Minibinder mutations against pseudoazurin

The target was pseudoazurin: MYKLVSAMTLALFSLSVSAAEHQVKMVNNGKDGMMSFEPTFLKAEKGDTVKFIKTDAAHNSASVLVPAGAKEWKGKMDEEIVVSLTQDGVYVYVCDPHKTMGMAGVIQVGKPTNLDAAKAEADKLSKSFVMNKDRLTKALAQVK

The starting binder was: SKELEEKIEKLREQFREMQRARRKKMRSPEGLSEEEEEMFREMYRMFRREFRKLLRKRREEEEQ

Structure prediction before any mutation:
């Protein structure tokens, strides 16, 4: 006579950290001045997402530098593109039509593994800016 | 409000920055290209529109 298989159901409590969904507004005139991403500097963690919000018309978000292994992105004009942050490091991006106006931003994901490369790219980009020339330098100064 | 006045002043400072940048390019040996002229015209229109928005908001606050 087969008696009793005790099925022990173990409730595994895992401490899970939920991925955050960040928003970055694309604005004509924000706290960081004309032609800005708001916030200009975003601190995030691996696994988070960023949604670019069409607060004002005629902007996009396009990556210029991403950490090794991360995917580059290029949103269409007025697209509220969602970007997955899959790699630690520093991400530098622009609004394509307003790049020379200094419409650019920085995302730090976890450890800033490529900070020197990001600073070099920011210096290169800033040379082409006609306004907001110190925006990227100030944003990168917040990287820790 | 204080925040609104600070926005207006920052916009004025950026407008002056844009005007200085244009003058510098215009005085260079290369001058302004057609593309650069179009860029500065767009910037000027955008500044004018943003000024109008902020000054309207200031007037509305004064009527409260």
């Amino acid at each position: 006579m087969y008696k009793l298989v005790s099925a022990m159901t173990l409730a595994l409590f895992s401490l899970s950290v939920s991925a955050a969904e960040h928003q970055v507004k694309m604005v004509n005139n924000g706290k960081d001045g004309m032609m800005s991403f708001e916030p200009t500097f975003l601190k995030a963690e691996k696994g988070d997402t960023v949604k670019f919000i069409k607060t004002d018309a005629a902007h996009n978000s396009a990556s210029v530098l991403v950490p090794a292994g991360a995917k580059e992105w290029k949103g269409k004009m007025d697209e509220e593109i969602v970007v997955s942050l899959t790699q630690d490091g520093v991400y530098v991006y622009v609004c394509d039509p307003h790049k020379t106006m200094g419409m650019a931003g920085v995302i730090q994901v976890g450890k800033p593994t490529n900070l020197d490369a990001a600073k070099a790219e920011a210096d290169k980009l800033s040379k082409s800016f006609v306004m907001n020339k110190d925006r990227l330098t100030k944003a990168l100064a917040q990287v820790k | 409000s204080k925040e609104l006045e600070e926005k207006i002043e920052k916009l004025r400072e950026q407008f002056r920055e844009m005007q200085r940048a244009r003058r510098k390019k215009m005085r260079s040996p290369e001058g302004l290209s057609e593309e650069e002229e179009e860029m500065f015209r767009e910037m000027y229109r955008m500044f004018r529109r943003e000024f109008r928005k902020l000054l309207r908001k200031r007037r509305e606050e004064e009527e409260q």

Every structure and binding effect described here was computed rather than measured.

Mutant 1. After Lys10Trp/Glu50Leu, predicted binding fell far below that of the starting design, our first baseline. Lys10, on the binder's first helix, had rested against target Gly33, and Glu50, on the second, against target Asn29 and Met34. The mutant could not be placed reliably. Two hydrophobic replacements may have suited this partly polar loop poorly, but neither could be blamed individually.

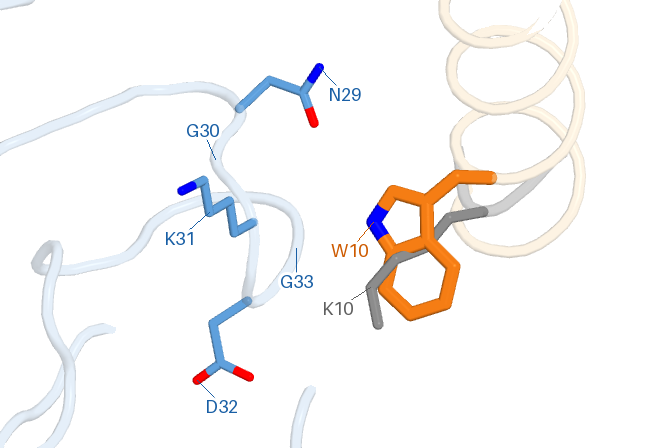
Lys10Trp beside target residues Asn29 to Gly33, with the old side chain in gray, the new one in orange and the target's residues in blue. Each close-up shows one of several predicted models, with close polar atoms joined by dashes; the discussion ignores those that don't recur across predictions.

Mutant 2. For Gln14Asn/Phe47Glu, the computed call was much worse. Gln14 had touched target Gly33, Met34 and Met131, and hydrogen-bonded to the Met34 backbone and Asn132. Phe47 had lain against the same two methionines. No trustworthy arrangement emerged, plausibly because a charged carboxylate is a poor substitute for an aromatic ring among methionines, though shortening residue 14 may also have mattered.

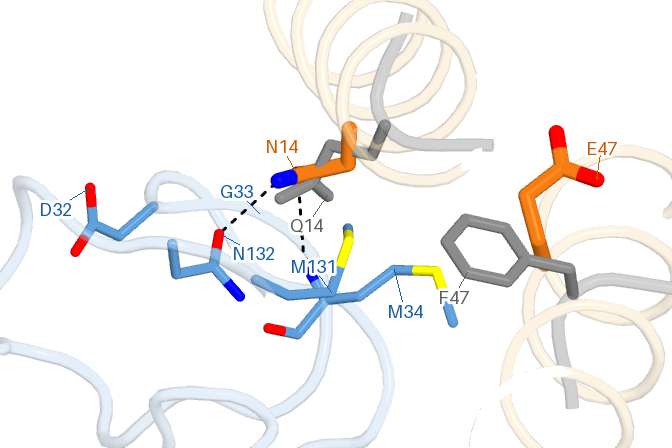
Gln14Asn/Phe47Glu with target Gly33, Met34, Met131 and Asn132.

Mutant 3. The binder with Glu17Asp/Met39Leu was a weaker predicted hit than the baseline. Glu17, on the first helix, had leaned on target Met131 and hydrogen-bonded to the Asn132 backbone. Aspartate, one carbon shorter, held no lasting contact, perhaps for lack of reach. On the second helix, residue 39 switched from target Val130 to Met101, and binder Gln14 also lost target Met131.

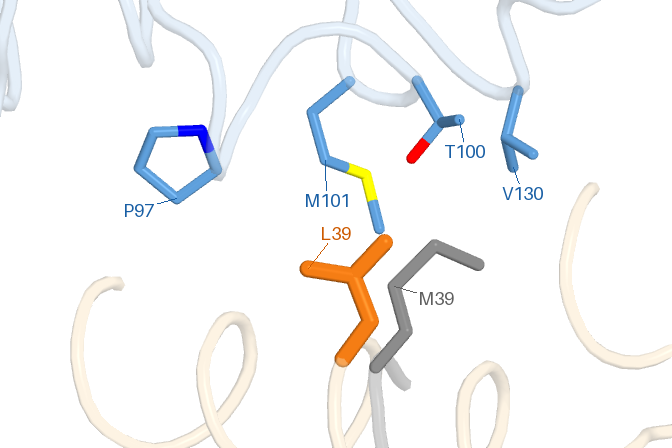
Met39Leu with target Pro97, Thr100, Met101 and Val130.

Mutant 4. We tried Ala21Gly/Met39Leu, and modelled binding rose. Leu39 again moved from target Val130 to Met101, and Gln14 again lost target Met131. Gly21 only grazed target Val130, where alanine had packed. Meanwhile, binder Phe40 settled against target Met101 and Val130, and Glu17 gained a hydrogen bond to the target's Lys133 backbone. Removing the methyl group may have allowed a closer fit, although neither mutation was tested alone. Both were carried forward as the new baseline.

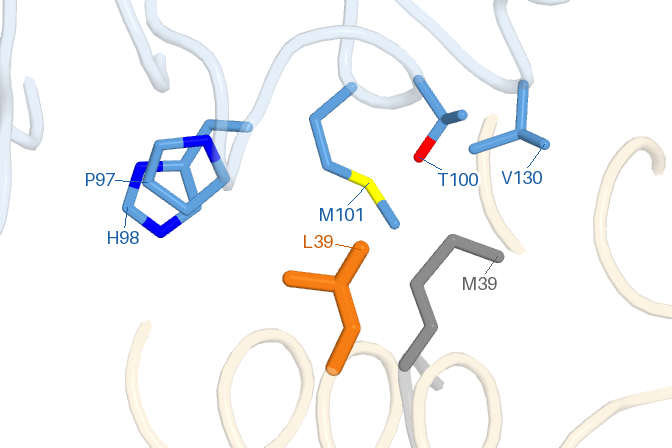
Met39Leu with target Pro97, His98, Thr100, Met101 and Val130.

Mutant 5. Predicted binding improved after Gln14Asp/Met18Phe. Asp14 kept the hydrogen bond to the target's Met34 backbone and touched Met131, but gave up the bond to Asn132 and the packing on Gly33 and Met34. One helical turn along, Met18 had touched only target Met131, whereas Phe18 spanned Met101 as well. Aromatic rings pack well against methionine, which may have outweighed the losses, including binder Glu50's hydrogen bond to target Asn29. Both mutations joined the baseline.

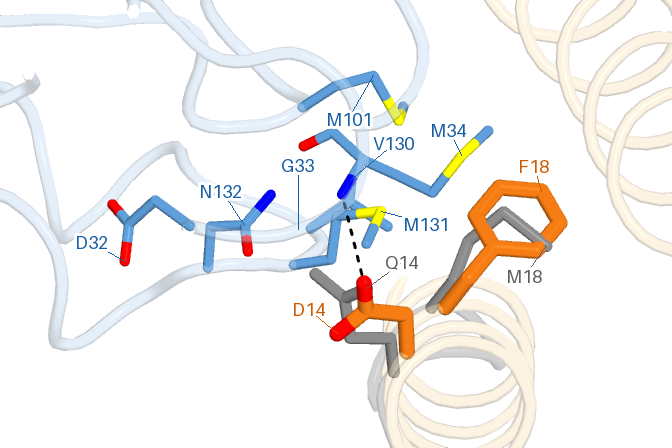
Gln14Asp/Met18Phe with target Gly33, Met34, Met101, Met131 and Asn132.

Mutant 6. For Lys10Gln/Pro29Glu, the computed call was essentially no difference. Lys10 had by now only brushed target Asp32 and Gly33, and Gln10 formed a hydrogen bond to the target's Lys31 backbone, with no evident benefit. Binder residue 29, in the loop between the helices, stayed clear of the target in both forms. We kept the baseline.

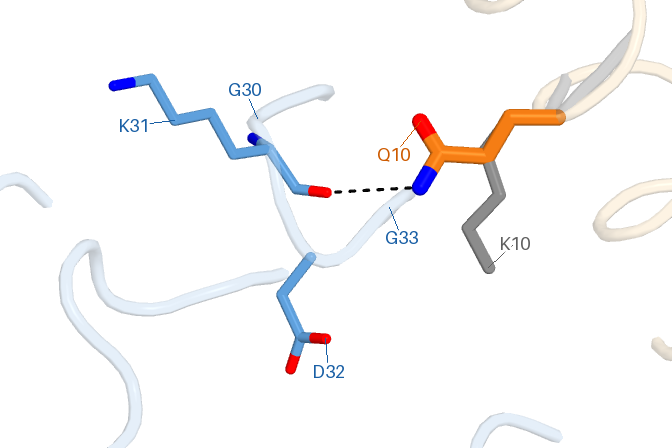
Lys10Gln with target Gly30, Lys31, Asp32 and Gly33.

Mutant 7. The binder with Lys10Asn/Phe18Ile was a far weaker predicted hit than the baseline, and its position on the target was uncertain. Lys10 had offered only glancing contact, while Phe18 had bridged target Met101 and Met131. The likelier explanation was that a smaller, branched isoleucine could not replace the flat ring, though the pair did not prove it.

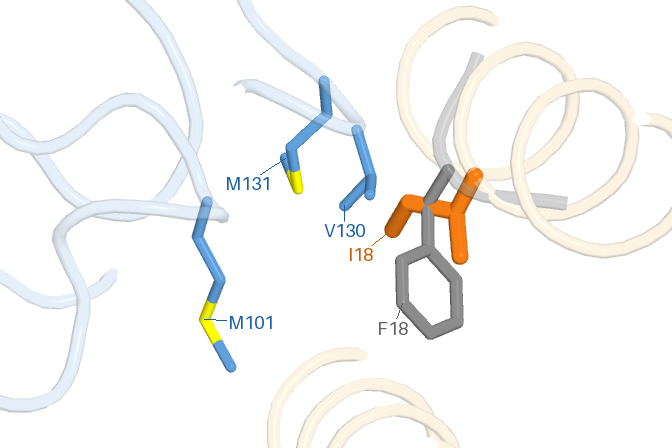
Phe18Ile with target Met101, Val130 and Met131.

Mutant 8. We tried Phe18Met/Gly21Phe, and modelled binding dropped sharply. Met18 merely skimmed target Val130, abandoning Met101 and Met131. Phe21 packed against Val130, but Phe40 lost its target contacts and Glu17 its bond to the target's Lys133 backbone, reversing gains from mutant 4. New contacts from binder Met43 to target Met131 and binder Glu50 to target Asn28 did not compensate. Bulk at position 21 may have wedged the surfaces apart, on top of losing the ring at 18.

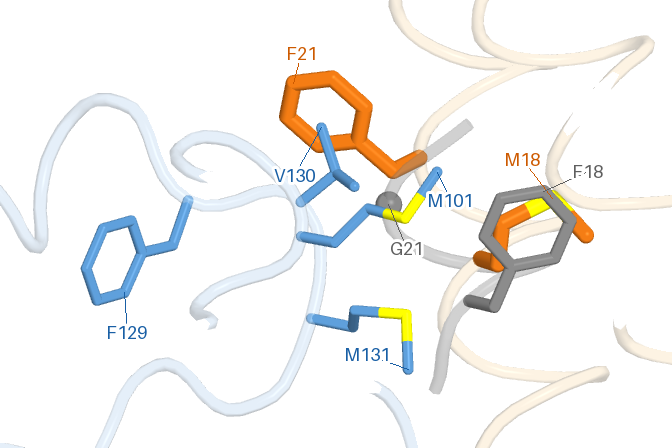
Phe18Met/Gly21Phe with target Met101, Phe129, Val130 and Met131.

Mutant 9. Predicted binding was greatly reduced after Asp14Arg/Met43Tyr. The long arginine left target Met34 and Met131, touched Gly33, and hydrogen-bonded to Asn29 and the Gly30 and Lys31 backbones. Tyr43, on the second helix, added target Met34 to methionine's contacts with Met35 and Met101. Despite other gains, binder Leu11 lost target Met34, and Glu17 lost target Met131 and its bond to Asn132. The larger side chains had apparently displaced the first helix.

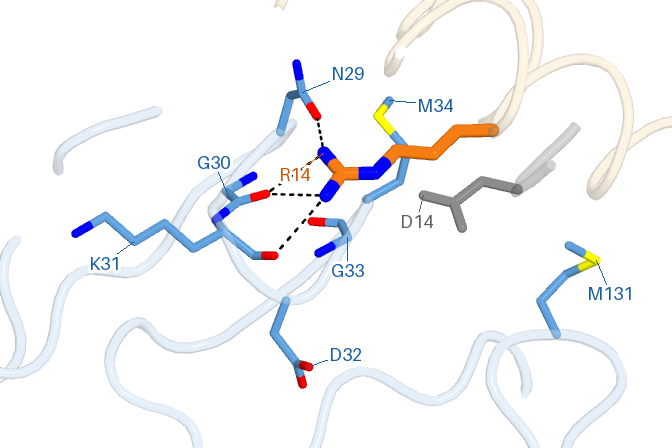
Asp14Arg with target residues Asn29 to Met34 and Met131.

Mutant 10. For Glu42Val/Glu50Ala, the computed call was worse. Both mutations trimmed the second helix. Glu42 had hydrogen-bonded to target His98, which a valine side chain cannot do, and Val42 found no stable partner. Glu50 had lain along target Asn29 and Met34, while alanine scarcely reached Asn29. Either loss could have explained the decline.

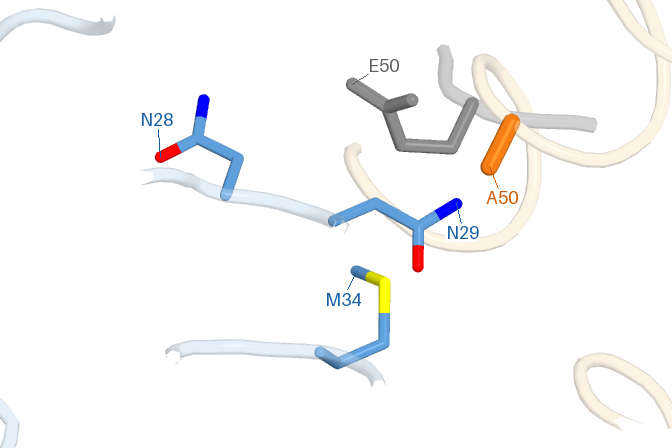
Glu50Ala with target Asn28, Asn29 and Met34.

Mutant 11. The binder with Lys10Thr/Glu17Met was a much weaker predicted hit than the baseline. Thr10 gave up lysine's already faint contacts. Glu17 had packed on target Met131 and accepted hydrogen bonds from the Asn132 and Lys133 backbones, whereas Met17 only brushed Val130 and Met131. Methionine offered similar length without the carboxylate, suggesting that the polar tip mattered.

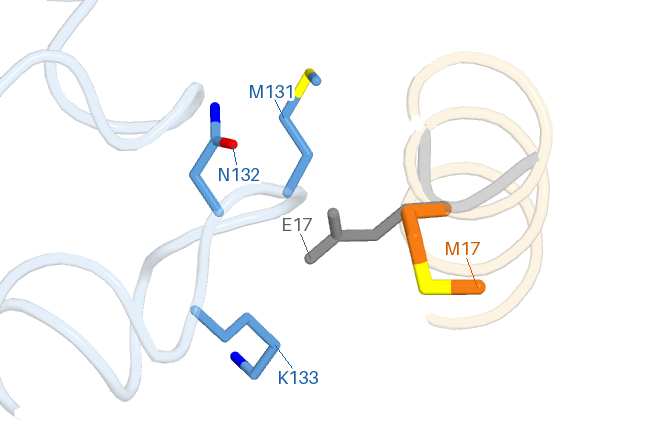
Glu17Met with target Met131, Asn132 and Lys133.

Mutant 12. We tried Asp14Ile/Arg49Gln, and modelled binding fell steeply. Ile14 packed against target Met34, but could not keep aspartate's hydrogen bond to that backbone, and it left Met131. Gln49 lost arginine's slight contact with target Asn28. Binder Met43 gained target Met131, but Phe47 lost it, and Glu17 lost its bond to target Lys133. The missing polar anchor at 14 seemed the more probable cause.

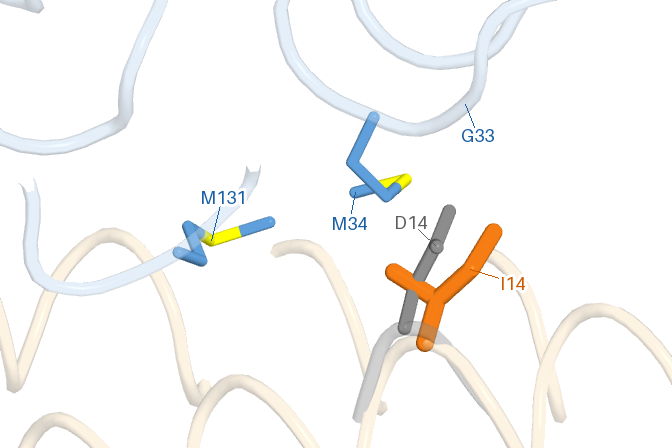
Asp14Ile with target Gly33, Met34 and Met131.

Mutant 13. Predicted binding was about unchanged after Phe40Tyr/Leu54Val. Tyr40 retained phenylalanine's contact with target Met101 but not with Val130, and residue 54 had no persistent target contact before or after. The added hydroxyl thus appeared tolerable, perhaps because the ring still met the methionine. Neither mutation was adopted.

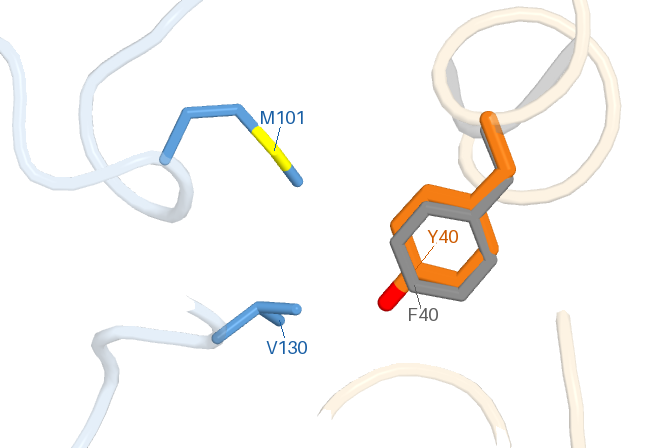
Phe40Tyr with target Met101 and Val130.

Mutant 14. For Glu42Asp/Phe47Tyr, the computed call was far worse, conservative though both mutations looked. Asp42 kept the charge but lost the hydrogen bond to target His98, presumably falling short. Tyr47 held target Met34 but not Met131, where a hydroxyl may have been awkward to bury. Binder Asp14 also lost target Met131, and Glu17 its bond to target Lys133.

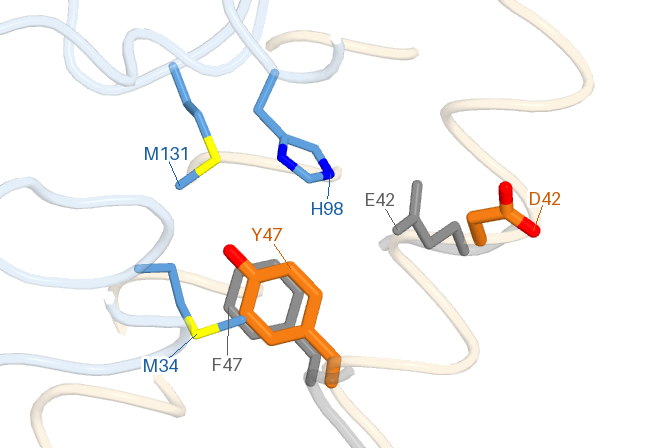
Glu42Asp/Phe47Tyr with target Met34, His98 and Met131.

Mutant 15. The binder with Glu17Arg/Glu42Arg was a weaker predicted hit than the baseline. Arg17 only glanced off target Val130, losing Met131 and the backbone bonds, and Arg42 no longer engaged target His98. Arginine donates hydrogen bonds, so it probably could not stand in for glutamate as an acceptor. Binder Met46 gained target Met34, evidently too little to compensate.

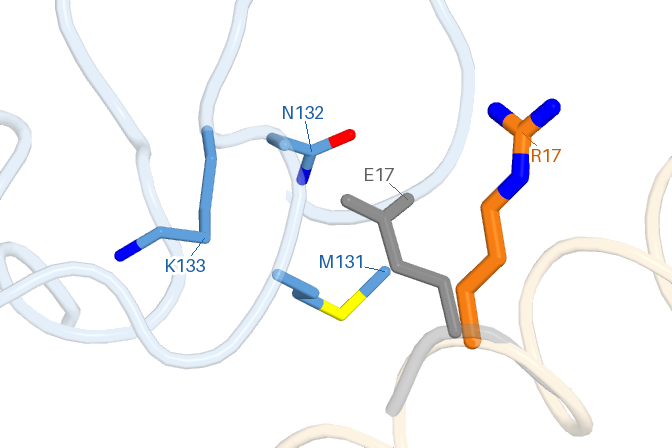
Glu17Arg with target Met131, Asn132 and Lys133.

Mutant 16. We tried Leu11Lys/Met43Trp, and modelled binding dropped a long way. Lys11 kept leucine's contact with target Met34 and added a hydrogen bond to Asn29. Trp43 covered target Met34 and Met131 as well as Met35 and Met101, and binder Glu42 gained packing on target Met35 and His98. Yet Asp14 lost its hold on target Met34 and Met131, and Glu17 its bond to target Lys133. As with Tyr43, a large ring may have pushed the first helix off its anchors.

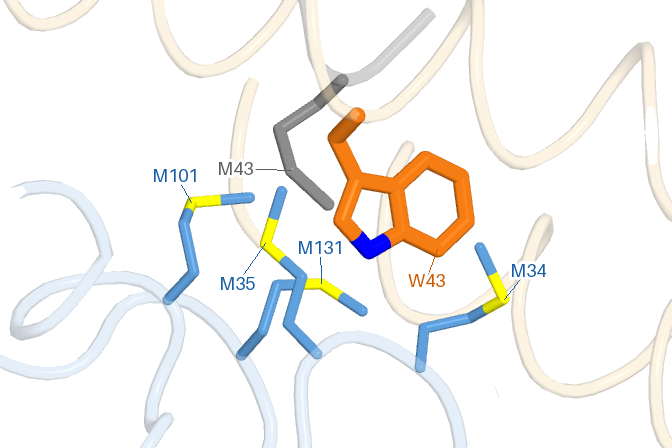
Met43Trp with target Met34, Met35, Met101 and Met131.

Mutant 17. Predicted binding stayed roughly level after Asp14Gln/Met46Ile. Gln14 kept target Met131 and the Met34 backbone bond, and regained packing on Gly33 and Met34 and the bond to Asn132. Ile46 added target Met34 to methionine's contacts with Asn28 and Met35. These extra contacts did not explain the flat result, and the baseline stood. Glutamine's harmless return hinted that Phe18 had driven the gain in mutant 5, without isolating it.

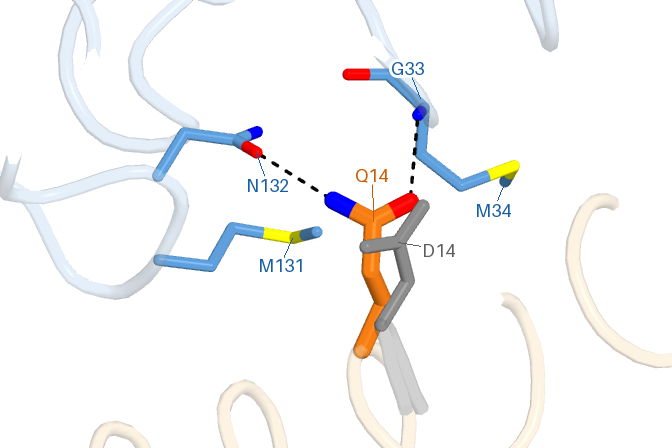
Asp14Gln with target Gly33, Met34, Met131 and Asn132.

The best design overall was mutant 5, carrying Gln14Asp/Met18Phe/Ala21Gly/Met39Leu. It was predicted to bind far better than the start, with a confidently modelled interface.

Its sequence was: SKELEEKIEKLREDFREFQRGRRKKMRSPEGLSEEEEELFREMYRMFRREFRKLLRKRREEEEQ

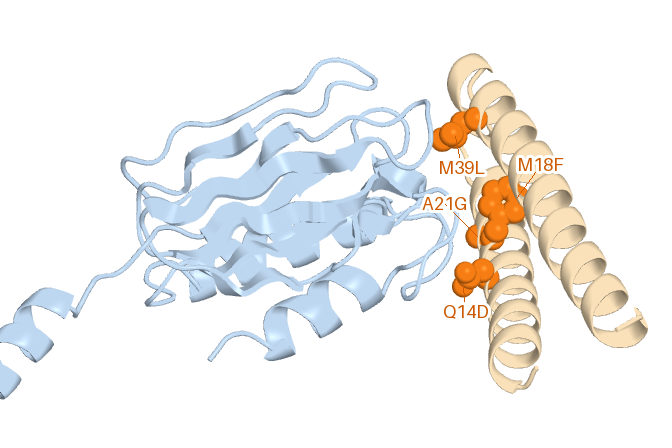
The whole final complex, with the target in pale blue, the binder in pale orange and the side chains that differ from the start as orange spheres.

Taken together, the predictions favored hydrophobic cover for the target's Met34, Met35, Met101, Val130 and Met131. The binder supplied it with phenylalanines at 18, 40 and 47, leucines at 11 and 39, and methionines at 43 and 46. Tyr40 and Ile46 appeared tolerable, and a small residue at 21 seemed to leave room for a close fit.

Around that patch, they favored well-placed hydrogen-bond acceptors: Asp or Gln at 14 for the target's Met34 backbone, Glu17 for its Asn132 and Lys133 backbones, and Glu42 for its His98. Glu50 added a long side chain along target Asn29 and Met34.

Because mutations came in pairs, the warnings remained inferences. The predictions argued against shortening those glutamates or removing their charge, replacing Phe18 or Phe47, putting Arg or Ile at 14, and placing large rings at 21 or 43. Above all, they disfavored extra contacts that came at the expense of the backbone hydrogen bonds from binder positions 14 and 17.